The target is a flavin reductase like domain-containing protein from Pseudomonadota.

Target sequence: MFAMMKELPLSKVYQFIEPGPVVLLTTQVPGTKPNVMTMSWLMMLEFEPPLIACVVAEGNYSFAALQKQHKCVIAVPPANLAKIVTDIGNCTGGDTDKFGSFDLTPLPASQVEAPLIGEAIVNLECRVKDSQMVKAYNLFVLECVKAWETPKLKDAPMLHHHGYGHFSVDGERIHIKSKMR

Starting binder: MKKFSKKHQFIEKRLAKHAFRKFLFSVNVDASKVKNFEDMEKYEKEKDTGYSKQLLKTLKKMVKHEPELKKVIFS

Every structure here is generated by a model, and every effect on binding is predicted from those structures rather than measured.

## Trial 1: Q54R and T58M

On the binder's third helix, Q54 has no steady target contact, while T58 rests against the target's W41. Suppose Q54R and T58M were introduced. What would happen to binding?

It would likely improve, and this becomes the working design. R54 only grazes the target, but M58 reaches both W41 and Y137. A long, flexible, nonpolar side chain plausibly suits these aromatic rings, though the two mutations share the credit.

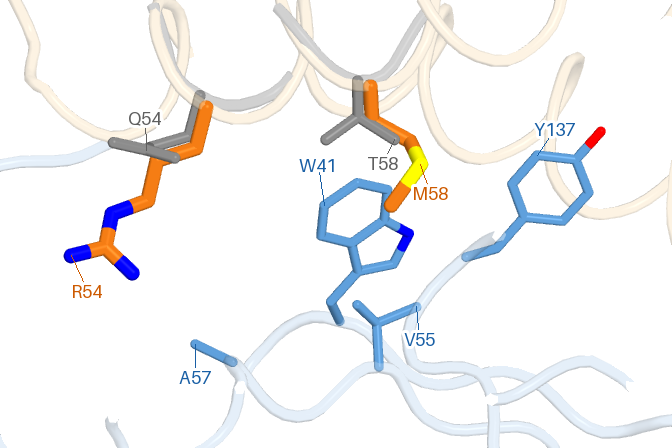
Q54R and T58M beside target W41, V55, A57 and Y137, with old side chains gray, new ones orange and target residues blue. Dashes in these pictures mark polar contacts in a single prediction; the text goes by what most predictions agree on, which may be fewer bonds.

## Trial 2: H65Y

Further along that helix, H65 touches the target's Y137 and hydrogen-bonds to it. What happens to binding if we go with H65Y?

Predicted binding is roughly unchanged, so H65 stays. Tyrosine lies against target A136 and Y137 without the hydrogen bond, and the added contact may offset that loss.

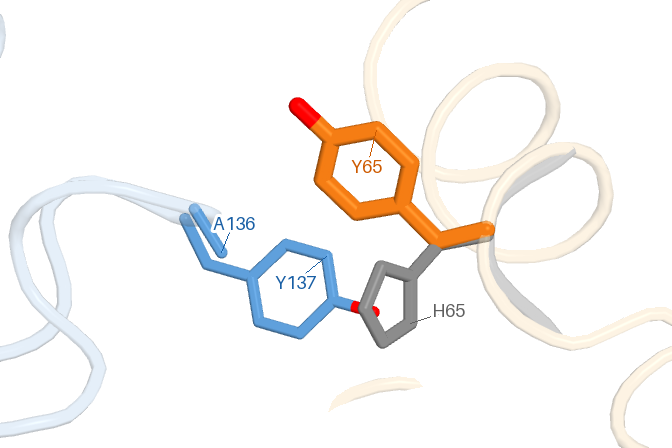
H65Y beside target A136 and Y137.

## Trial 3: I11D and Y51K

The binder's I11, in the first helix, sits against target L45 and M133, and its Y51, in the third, against target S40. Verdict on I11D and Y51K?

Strongly detrimental in the prediction, and the pair is dropped. The model cannot place this binder reliably. A charged aspartate between nonpolar side chains is a likely cause, but the lysine may contribute.

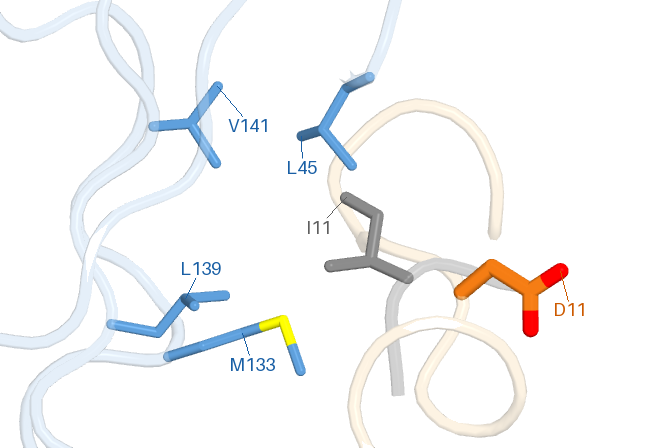
I11D, laid onto the earlier design's pose, with target L45, M133, L139 and V141.

## Trial 4: R54V and L55W

The binder's R54 brushes target W41 and A57, and its neighbor L55 leans on W41. Suppose we introduced R54V and L55W. How would binding respond?

It would probably weaken, so neither is kept. Both new residues touch W41, but binder H18 and K22 lose their hydrogen bonds to the target's backbone at L42 and S40. Despite gains elsewhere, the bulky tryptophan may be nudging the first helix out of position.

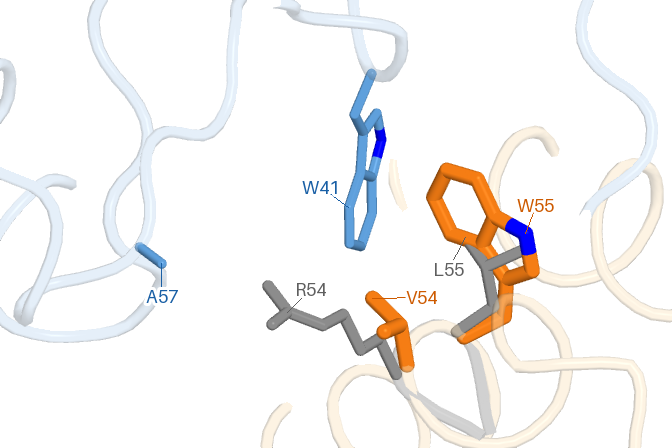
R54V and L55W beside target W41 and A57.

## Trial 5: E12D

In the binder's first helix, E12 lies along target M133 and Y137 and hydrogen-bonds to the tyrosine. What happens if we go with E12D?

Predicted binding gets much weaker, with no dependable pose, and E12 stays. The charge is the same, so length probably matters: aspartate is one carbon shorter and may not reach Y137. It is also less comfortable in a helix.

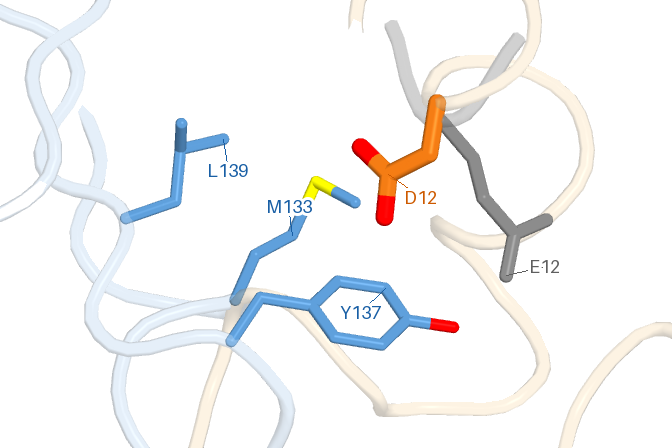
E12D, laid onto the earlier design's pose, with target M133, Y137 and L139.

## Trial 6: L15I and M62S

The binder's L15 nestles among target W41, M43, Y137 and L139, while its M62 touches Y137. Verdict on L15I and M62S?

The model finds them severely detrimental and settles on no trustworthy complex, so both are discarded. Isoleucine branches next to the backbone and may fit this pocket poorly, while serine removes nonpolar cover from Y137. Either could be responsible.

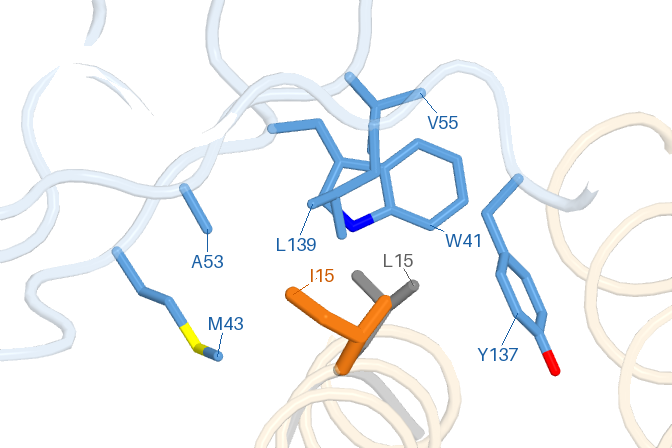
L15I among target W41, M43, A53, V55, Y137 and L139.

## Trial 7: F4V and E12A

F4, in the binder's opening loop, contacts target M133 and Y137, as does E12 with its hydrogen bond. Suppose F4V and E12A were introduced. What would binding do?

It would probably weaken sharply, so the working design stands. The pose becomes uncertain. Both mutations take material away from the same patch, and alanine cannot bond to Y137. This fits the result for E12D, although F4V cannot be judged separately.

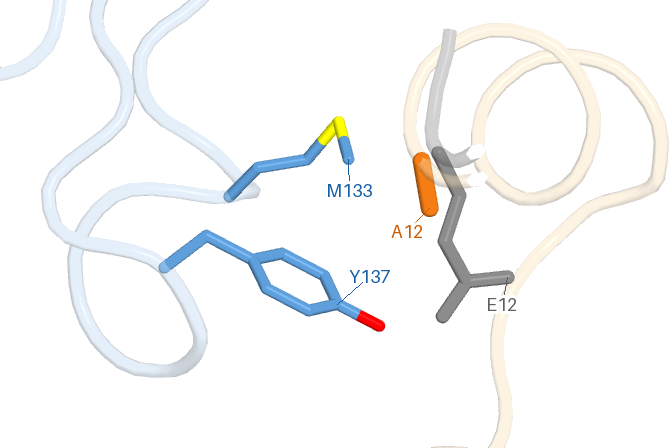
E12A beside target M133 and Y137.

## Trial 8: L55F and M58V

The binder's L55 and M58 both touch target W41, and M58 also reaches Y137. What happens with L55F and M58V?

Binding is predicted to weaken, and the pair is set aside. Both still meet W41, but V58 falls short of Y137, and binder S26 loses its hydrogen bond to target H162. The shorter reach may be costly. An aromatic residue at binder position 55 has also now appeared in two setbacks, though never alone.

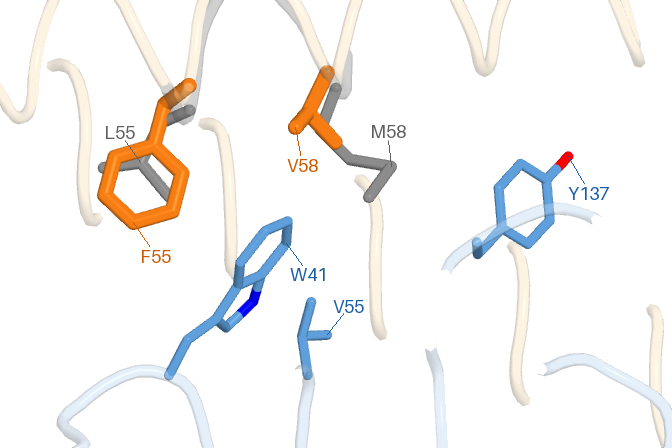
L55F and M58V near target W41, V55 and Y137.

## Trial 9: T49F and G50W

In a binder loop, T49 lightly touches target H162, G163 and Y164, and G50 just skims Y164. Verdict on T49F and G50W?

Detrimental, by prediction, so the loop stays as it is. F49 settles against G163 and Y164, but W50 finds no steady partner, and binder S26 again loses its bond to H162. The loop may depend on glycine's flexibility.

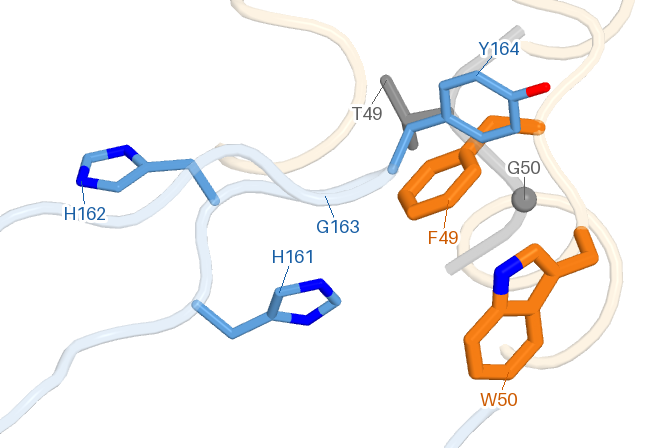
T49F and G50W near target H161, H162, G163 and Y164.

## Trial 10: L15F and Y51E

Binder L15 occupies the pocket lined by target W41, M43, Y137 and L139, and binder Y51 rests on target S40. Suppose we introduced L15F and Y51E. What would become of binding?

It would likely improve, and both enter the working design. F15 gives up Y137 but extends to target A53 and V55, apparently filling the nonpolar pocket more deeply. E51 hydrogen-bonds to S40 and W41, whose polar groups suit a carboxylate. Either mutation, or both, could supply the gain.

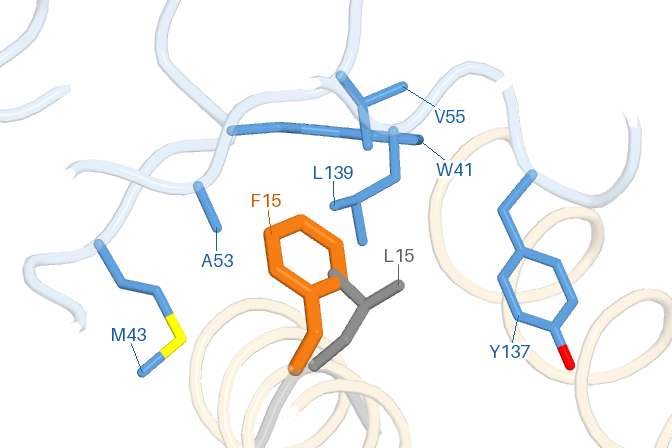
L15F among target W41, M43, A53, V55, Y137 and L139.

## Trial 11: A19L

One helical turn beyond F15, the binder's A19 now has no steady target contact. What happens if we go with A19L?

Predicted binding improves, and L19 joins the working design. Leucine reaches target W41, while binder F15 gains contact with target C54, and binder K22 with target S40. The larger nonpolar side chain probably closes a gap beside the tryptophan.

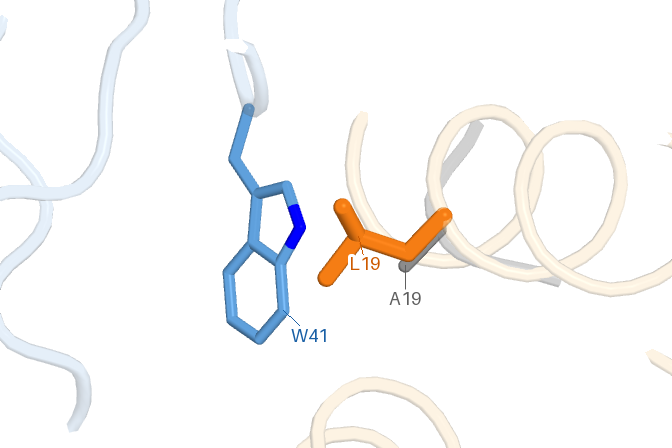
A19L beside target W41.

## Trial 12: F15E

The binder's F15 is surrounded by target W41, M43, A53, C54, V55 and L139. Verdict on F15E?

Highly detrimental in the model, which no longer finds a convincing pose. F15 stays. Glutamate would have to shed its water to enter a greasy pocket with no countercharge, which likely explains the result.

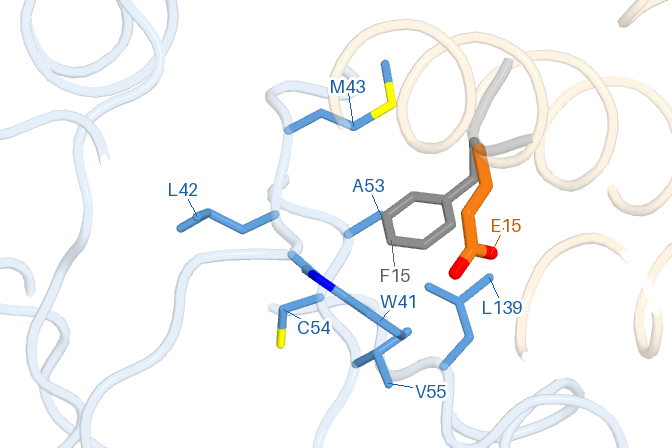
F15E, laid onto the earlier design's pose, with target W41, L42, M43, A53, C54, V55 and L139.

## Trial 13: H65Y

In the current working design, H65 touches target A136 and Y137 and hydrogen-bonds to the latter. Suppose H65Y were introduced here. What would happen to binding?

Probably little change, and histidine is retained. Tyrosine keeps both neighbors but loses the hydrogen bond, suggesting that this bond is dispensable when a ring still covers the spot.

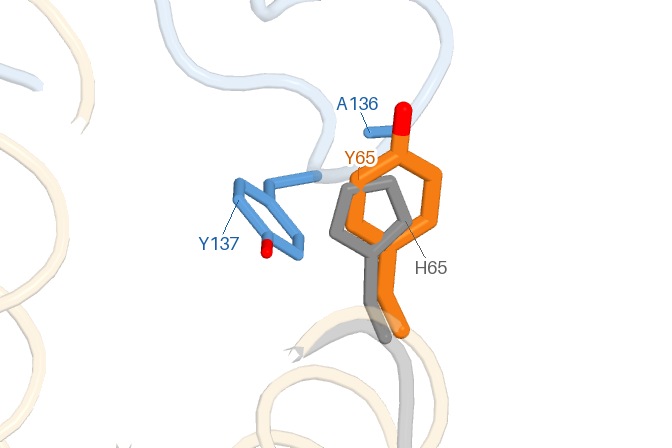
H65Y next to target A136 and Y137.

## Trial 14: F25D and M62L

Binder F25 lies against target H160 and H162, with a backbone hydrogen bond to H162, and binder M62 touches target Y137. What happens with F25D and M62L?

Very little, according to the prediction, and neither is adopted. L62 preserves the Y137 contact, while D25 only brushes H162. The contacts do not explain why losing the ring costs so little.

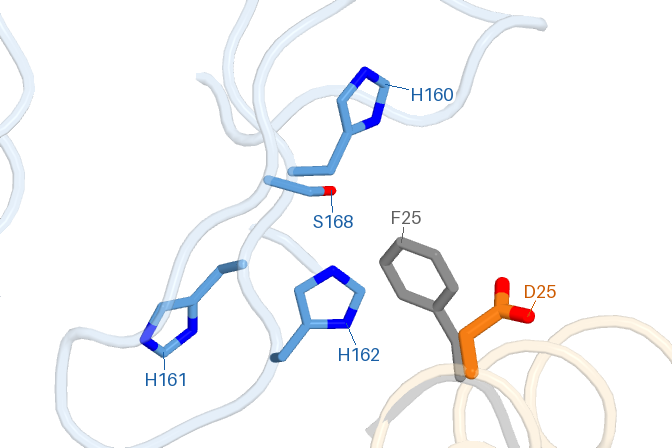
F25D near target H160, H161, H162 and S168.

## Trial 15: K61N and M62V

The binder's K61 makes only glancing contact with target A136, Y137 and N138, while M62 rests against Y137. Verdict on K61N and M62V?

Neutral in the model, so the working design holds. N61 hydrogen-bonds to the backbone of A136 and V62 still meets Y137, while binder F15 shifts toward Y137 and away from W41, M43 and A53. Gains and losses may cancel. Position 62 seems to accept several nonpolar side chains.

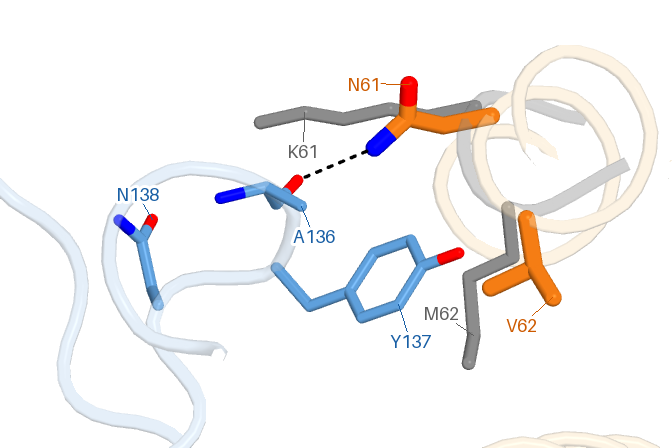
K61N and M62V beside target A136, Y137 and N138.

## Trial 16: S26Q and M58Y

Binder S26 hydrogen-bonds to the target's backbone at H162, and binder M58 spans target W41 and Y137. Suppose S26Q and M58Y were introduced. What would binding do?

It would probably stay about the same, and neither is carried forward. Q26 adds a bond to the backbone of target H161, and Y58 adds contact with target V55 and a bond to the backbone of Y137. However, binder F15, K22 and F25 each lose some contact, which may balance the gains.

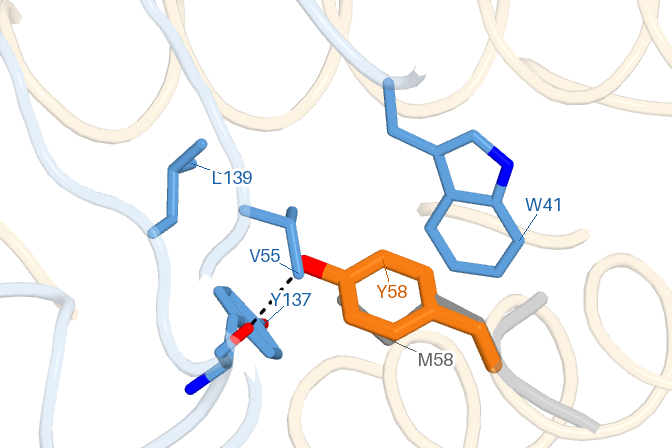
M58Y among target W41, V55, Y137 and L139.

## What the target wants

The best design comes from trial 11 and carries L15F, A19L, Y51E, Q54R and T58M. It has a confidently modelled interface and is predicted to bind far better than the starting binder.

Final binder: MKKFSKKHQFIEKRFAKHLFRKFLFSVNVDASKVKNFEDMEKYEKEKDTGESKRLLKMLKKMVKHEPELKKVIFS

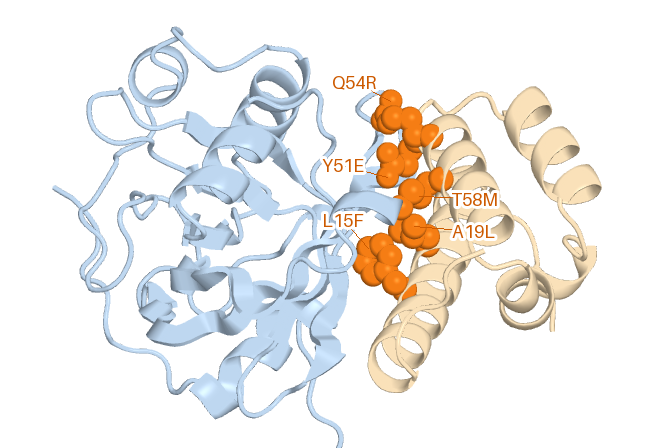
The whole final complex, with the target pale blue, the binder pale orange and side chains that differ from the start as orange spheres.

The predictions favor a nonpolar core around the target's W41. That means phenylalanine at binder position 15 to fill the adjoining pocket, leucine at 19 and 55, and a side chain at 58 long enough to reach target Y137 as well, such as methionine or tyrosine. Around target L45, M133 and Y137, they favor keeping the binder's nonpolar F4 and I11 and the full length of E12.

Polar contacts frame this core. Binder E51 bonds to target S40 and W41, while binder R14, H18, K22 and S26 bond to the target's backbone. Binder positions 25, 26, 61 and 65 appear more forgiving, as does 62 while it stays nonpolar.

The clearest things to avoid, by these predictions, are a negative charge at binder position 15 and a shortened side chain at 12. Paired mutations also caution against aspartate at 11, isoleucine at 15, aromatic bulk at 55 and large rings in the loop at 49 and 50.